# Designing a nanobody against holo-[acyl-carrier-protein] synthase

Our target is bacterial holo-[acyl-carrier-protein] synthase.

Target sequence: MIIAIGIDLIEISRIEEVFSRQGERFARRVFTDAEVEYCEARASRFASYAARFAAKEAAMKALGTGWADGIAWRDIEVVRDERGTPSLELRGRALARLAEVGASKAHLSLTHSNDLAMAQVILEA

Starting nanobody, numbered sequentially along the chain: QVQLQESGGGLVQAGGSLRLSCAVSGINLLLDFSYWYRQAPGKQRELVAIINIIGRTKYADSAKGRFTISRDNTKNTVYLQMDNLKPEDTAVYYCNAYLDGRDYWGQGTQVTVSS

Predicted structure:
Amino acid sequence: MIIAIGIDLIEISRIEEVFSRQGERFARRVFTDAEVEYCEARASRFASYAARFAAKEAAMKALGTGWADGIAWRDIEVVRDERGTPSLELRGRALARLAEVGASKAHLSLTHSNDLAMAQVILEA
Amino acid sequence: QVQLQESGGGLVQAGGSLRLSCAVSGINLLLDFSYWYRQAPGKQRELVAIINIIGRTKYADSAKGRFTISRDNTKNTVYLQMDNLKPEDTAVYYCNAYLDGRDYWGQGTQVTVSS
């Protein structure tokens, strides 16, 4: 049963601009070490970062918190399975919120084209 | 420890402008979200504006088009530019930051708009 849906679209250039001004301060606040390691290995590293930021925003929208309720960016992690398929791992306040809305699973899809990155999150019971 | 201190409040004529500042000290991390709230006498505290870590913003309906939240990460300072002020904007304005599951509040700055 679908509980909620979240989507986010972000300019890759906006993420690049924040990196140029804030560098590691931004990276350490938003992304896990594993996410940074993956993104830095990509030829399109800012597209990878932007997609992951969009995933976190989409997850927050699906969880119904918006930008309130104390969810940390790093509590929403984009992970990859053995086949390389991206998925979400929720921790801390984000995981607690997932249970509060009656969901047991979060599905993720990512894409990017030109200067846009997009993520969609579906919460399922 | 994280400390927030508001400044820039005062008395202003209707139609005027003020810029509030919120200096954040005691931390060298970017804030996930920064907020401005206000509380008028006899009313509940209400959200005015939000800015996230990449500079995306949201505003209460009463603030849209007149107020602008911004941030200077080199100074660890959050701003609220208030234009076209009205007597109903009279309130104590509070800066709020949410970091690692904790709320941090400033002491507030009084804004008084005379007709």

Every structure and binding outcome here is a computed prediction, untested by experiment.

## 1. G101L

We begin in the binder's CDR3, where Gly101 has no steady contact with the target. Judged against the baseline, our starting nanobody, the G101L mutant's predicted hold is looser. Leucine finds no partner either, and the binder's Leu30 loses its backbone hydrogen bond to target Arg29. Perhaps the added bulk shifts the loops with nothing in return.

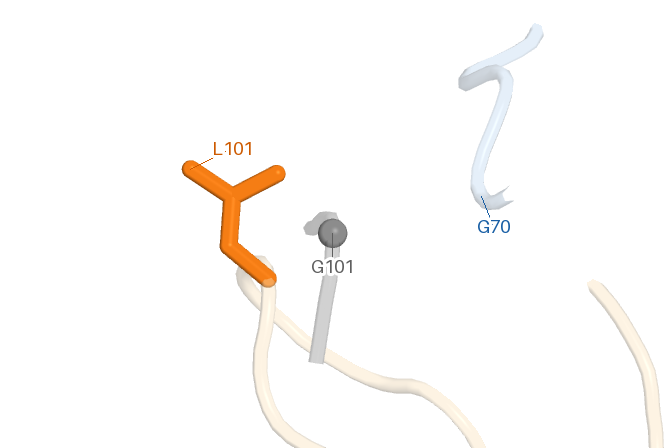
G101L near target Gly70, with the old side chain gray, the new one orange and target residues blue. These views use one predicted model apiece and draw its polar contacts as dashes; the text counts only contacts that most of the models share.

## 2. R56L

Arg56, in CDR2, forms salt bridges with the target's Asp8 and Glu57, hydrogen-bonds to its Leu9 backbone and rests against its Ile10 and Trp67, though near the like-charged Arg14. The R56L mutant is predicted to bind less tightly than the baseline. Leucine touches target Arg14 and Trp67, but the polar links are gone. They apparently matter more than relieving the repulsion.

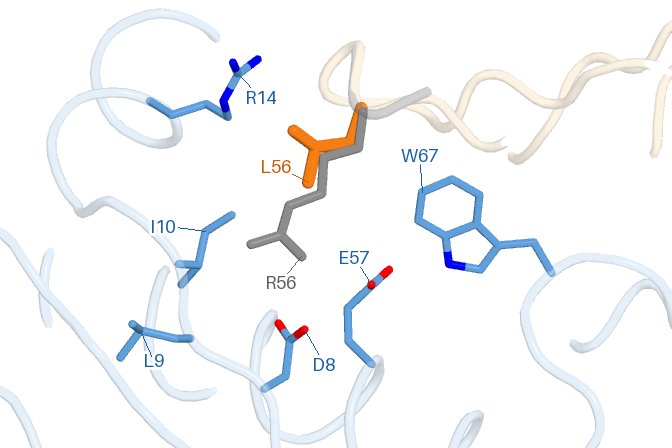
R56L with target Asp8, Leu9, Ile10, Arg14, Glu57 and Trp67.

## 3. Y98F

Tyr98, in CDR3, lies against target Gly70. Carrying Y98F, the binder is predicted to bind far better, and this becomes our baseline. Phenylalanine keeps that contact and extends it to target Ile71 and Ala72. A hydroxyl is costly to bury without a partner, so removing it may let the ring settle along this loop.

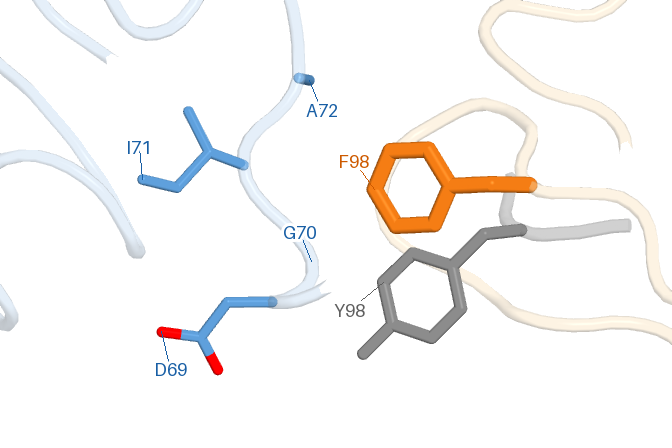
Y98F beside target Asp69, Gly70, Ile71 and Ala72.

## 4. G55R

Back in CDR2, Gly55 only grazes target Arg14. Against the baseline, the G55R mutant's modelled grip is weaker, so we keep glycine. The arginine lands near target Arg21, and several contacts slip, including binder Phe98's with target Ala72. Repulsion is a plausible cause, as is losing glycine's backbone freedom.

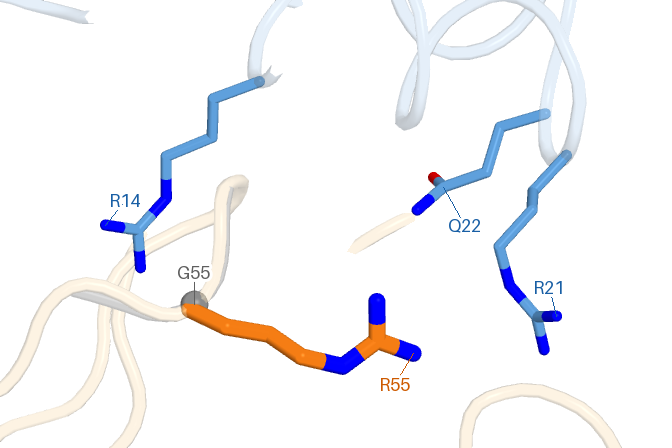
G55R with target Arg14, Arg21 and Gln22.

## 5. D32S

In CDR1, Asp32 makes a salt bridge to target Arg29, and both touches target Trp73 and shares a backbone hydrogen bond with it. The D32S mutant is expected to bind far less tightly than the baseline. No reliable bound arrangement emerges, so we cannot inspect new contacts. Serine presumably lacks the charge and reach this spot needs.

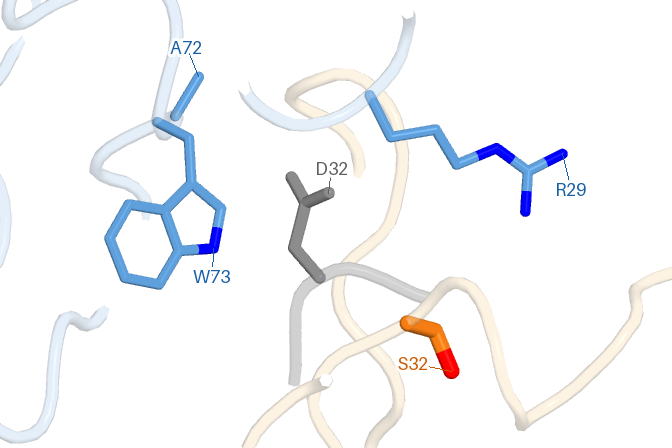
D32S with target Arg29, Ala72 and Trp73.

## 6. I54F

Ile54, in CDR2, nestles among the target's Val18, Phe26 and Phe53. With I54F, predicted binding is far worse than the baseline's, and the binder cannot be placed with confidence. Both residues are hydrophobic, so I suspect shape: a rigid ring may not fit between these helices.

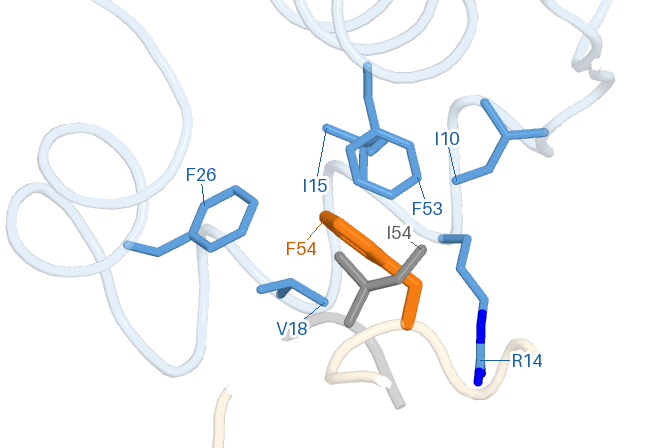
I54F among target Ile10, Arg14, Ile15, Val18, Phe26 and Phe53.

## 7. N28A and R56S

Here we pair N28A in CDR1, where Asn28 has a backbone hydrogen bond to target Arg25, with R56S, at the arginine bridging target Asp8 and Glu57. This mutant's computed hold is looser than the baseline's. Alanine preserves the backbone bond, while serine hydrogen-bonds to target Arg14 and touches Trp67. The salt bridges vanish, as with R56L, making them the likelier explanation, though the pair doesn't isolate it.

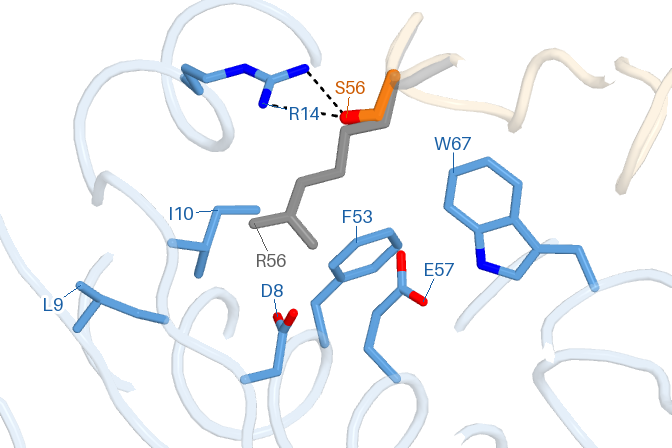
R56S with target Asp8, Leu9, Ile10, Arg14, Phe53, Glu57 and Trp67.

## 8. I50M and K58S

Ile50 and Lys58, in CDR2, both lean on target Trp67. The I50M and K58S mutant is predicted to bind less tightly than the baseline. Both replacements still reach that tryptophan, but the binder's Phe33 and Asn52 lose touch with it, and Tyr35 loses its hydrogen bond to the Trp67 backbone. Either mutation might disturb the cradle around the ring.

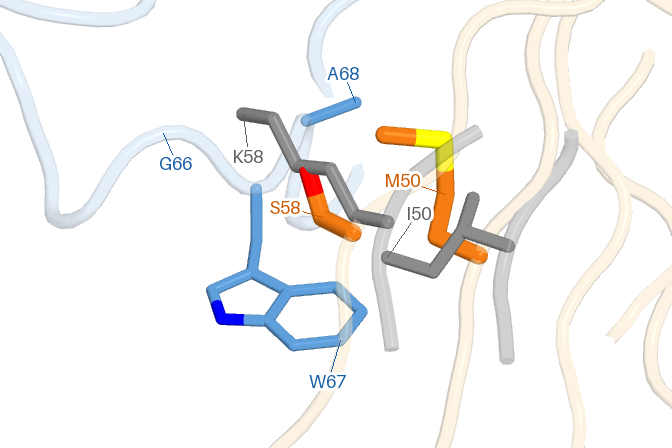
I50M and K58S beside target Gly66, Trp67 and Ala68.

## 9. N28W

We return to Asn28 and its backbone hydrogen bond to target Arg25. Carrying N28W, the binder is expected to bind worse than the baseline. The bond disappears, and tryptophan makes no lasting contact. So large a ring may be awkward at this edge of the interface.

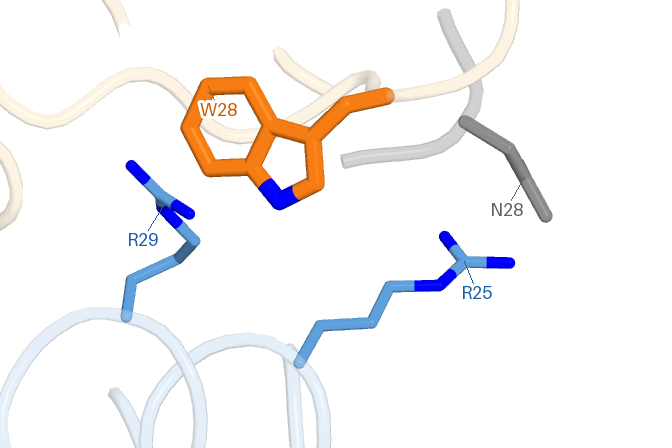
N28W near target Arg25 and Arg29.

## 10. G101R and D103H

Neither Gly101 nor Asp103, both in CDR3, steadily touches the target. With G101R and D103H together, the predicted hold is firmer, giving us a new baseline. Arg101 meets target Ala72 and forms a salt bridge with Asp75, while His103 just brushes target Gly70. The binder's Asn28 gives up its backbone bond.

The salt bridge is an attractive explanation, since leucine found no partner here. But we also remove a negative charge at 103, so the credit belongs to the pair.

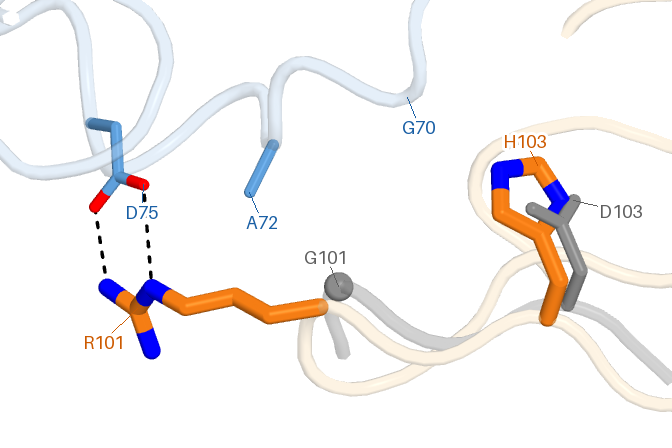
G101R and D103H with target Gly70, Ala72 and Asp75.

## 11. S34N

Ser34, in CDR1, makes no sustained target contact. The S34N mutant is predicted to bind about as tightly as the baseline, which we retain. Asparagine doesn't engage the target either, which probably explains why this modest polar swap matters so little.

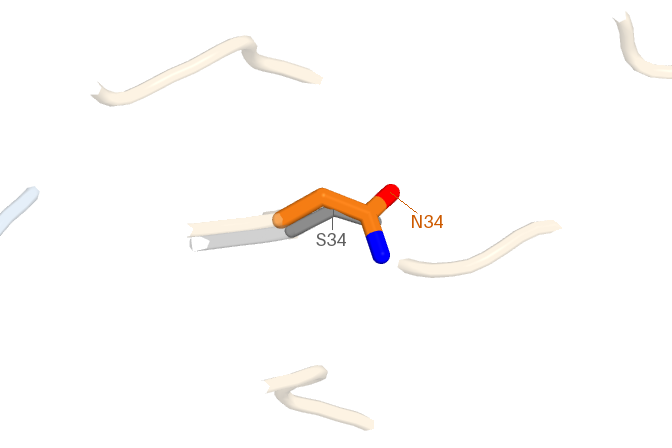
S34N, with no target residue close enough to draw.

## 12. I54M and F98R

Now we combine I54M and F98R. Ile54 contacts the target's Arg14, Val18, Phe26 and Phe53, and Phe98 covers its Gly70 to Ala72. Carrying both mutations, the binder has worse predicted binding than the baseline.

Flexible methionine keeps those neighbors and adds target Ile10 and Ile15. Arginine retains target Gly70 and hydrogen-bonds to the Ile71 backbone, but loses the ring's broader packing, and CDR1 contacts shift too. Losing the ring may be the cost, although we can't separate the mutations.

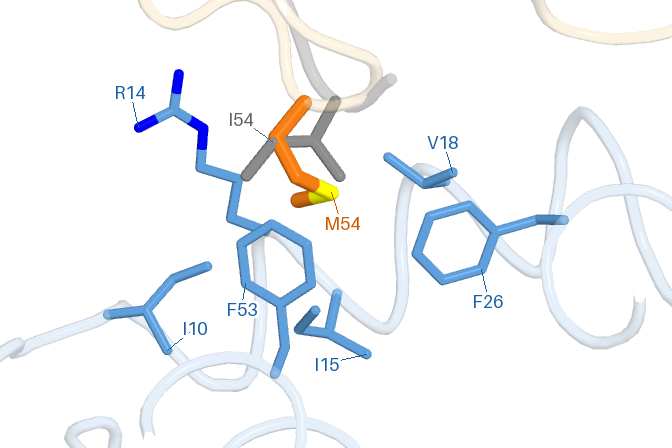
I54M among target Ile10, Arg14, Ile15, Val18, Phe26 and Phe53.

## 13. N28T

In our current baseline, Asn28 only skims target Arg25. The N28T mutant's modelled hold is neither firmer nor looser, so asparagine stays. Threonine restores the backbone hydrogen bond, which suggests that the bond is worth little and that tryptophan's trouble was more likely its bulk.

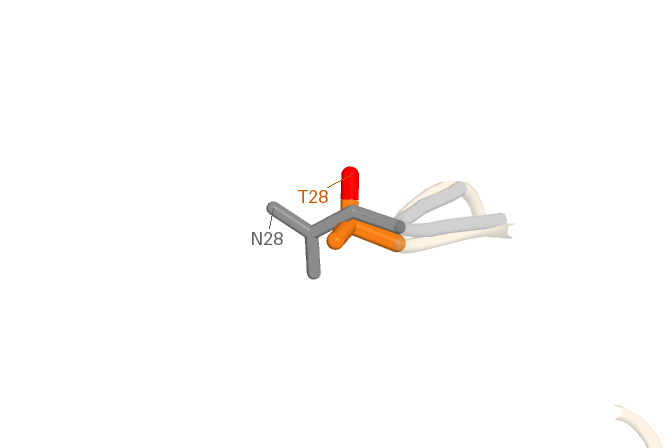
N28T, with no target residue within drawing range.

## 14. D32I and F33L

D32I replaces the partner of target Arg29, while F33L replaces the CDR1 ring lying against target Met60, Trp67 and Trp73. This mutant is predicted to bind far less tightly than the baseline, and yields no trustworthy complex. Since D32S alone does similar harm, losing the aspartate could suffice, and leucine's share remains unknown.

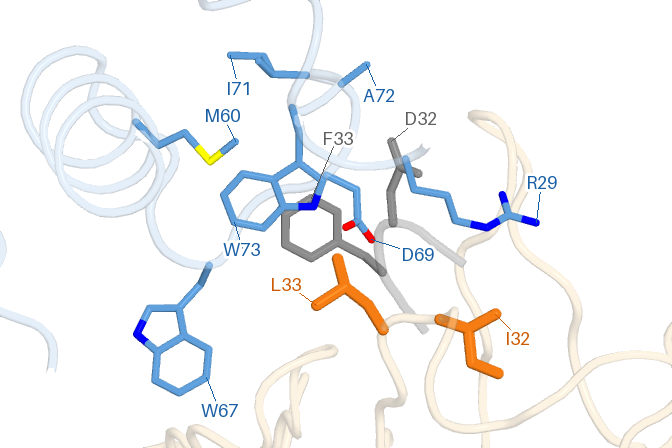
D32I and F33L with target Arg29, Met60, Trp67, Asp69, Ile71, Ala72 and Trp73.

## 15. D32N

Next, Asp32, with its links to target Arg29 and Trp73, becomes the similarly shaped but neutral asparagine. Carrying D32N, the binder is expected to bind worse than the baseline. It still touches Trp73, but loses the salt bridge and backbone hydrogen bond. The drop is smaller than with serine, suggesting that shape and charge both contribute.

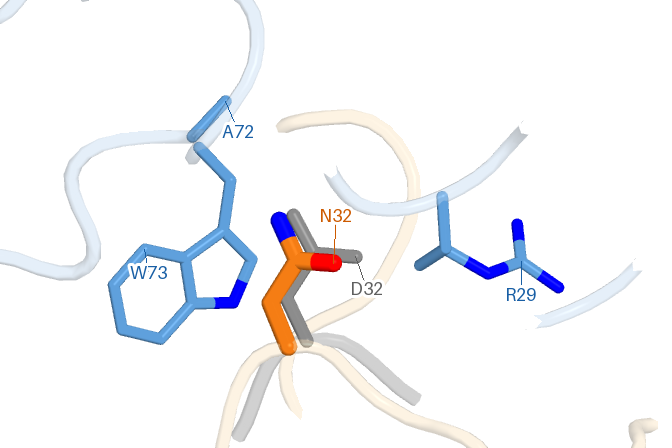
D32N with target Arg29, Ala72 and Trp73.

## 16. F33S and H103R

F33S removes the ring against target Met60, Trp67 and Trp73, and H103R replaces a histidine that scarcely reaches target Gly70. Judged against the baseline, the mutant's predicted hold is looser. Serine makes no steady contact, while arginine touches target Ala68 and hydrogen-bonds to its backbone. Other contacts rearrange as well. The new ones probably can't repay the lost aromatic packing, though neither mutation is tested alone.

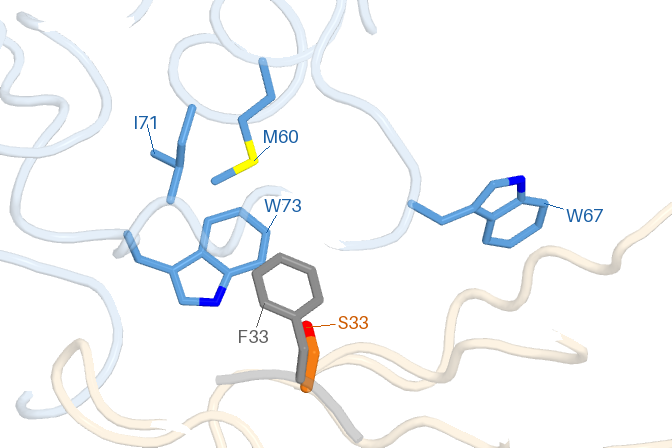
F33S with target Met60, Trp67, Ile71 and Trp73.

## What this target wants

Our best design carries Y98F, G101R and D103H, and is predicted to bind far better than the starting nanobody.

Final sequence: QVQLQESGGGLVQAGGSLRLSCAVSGINLLLDFSYWYRQAPGKQRELVAIINIIGRTKYADSAKGRFTISRDNTKNTVYLQMDNLKPEDTAVYYCNAFLDRRHYWGQGTQVTVSS

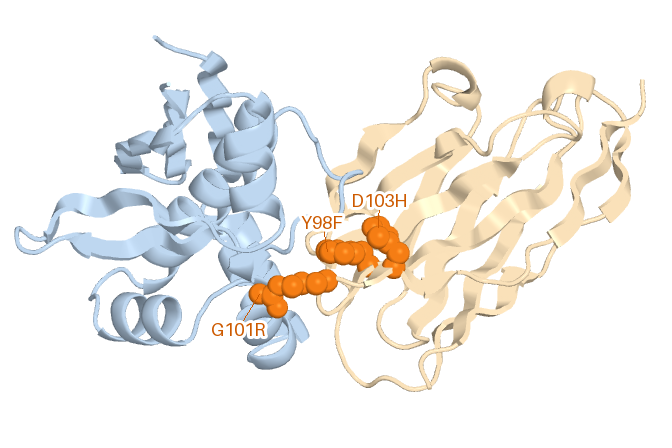
The final complex, with the target pale blue, the binder pale orange and side chains that differ from the start as orange spheres.

The predictions favor a snug hydrophobic center: binder Ile53 and Ile54 by target Phe26, and binder Phe33 against target Met60, Trp67 and Trp73, with Tyr35, Ile50, Asn52 and Lys58 completing the cradle for Trp67. Along the target's Gly70 to Ala72 loop, they prefer phenylalanine to tyrosine at binder position 98.

Around that center, they favor matched charges: binder Asp32 facing target Arg29, binder Arg56 facing target Asp8 and Glu57, and binder Arg101, introduced together with His103, facing target Asp75. Modest polar swaps at binder positions 28 and 34 are tolerated.

They argue against neutralizing binder positions 32 or 56, forcing phenylalanine into 54, placing arginine at 55 near target Arg21, or adding hydrophobic bulk at 28 or 101, where it finds nothing to touch.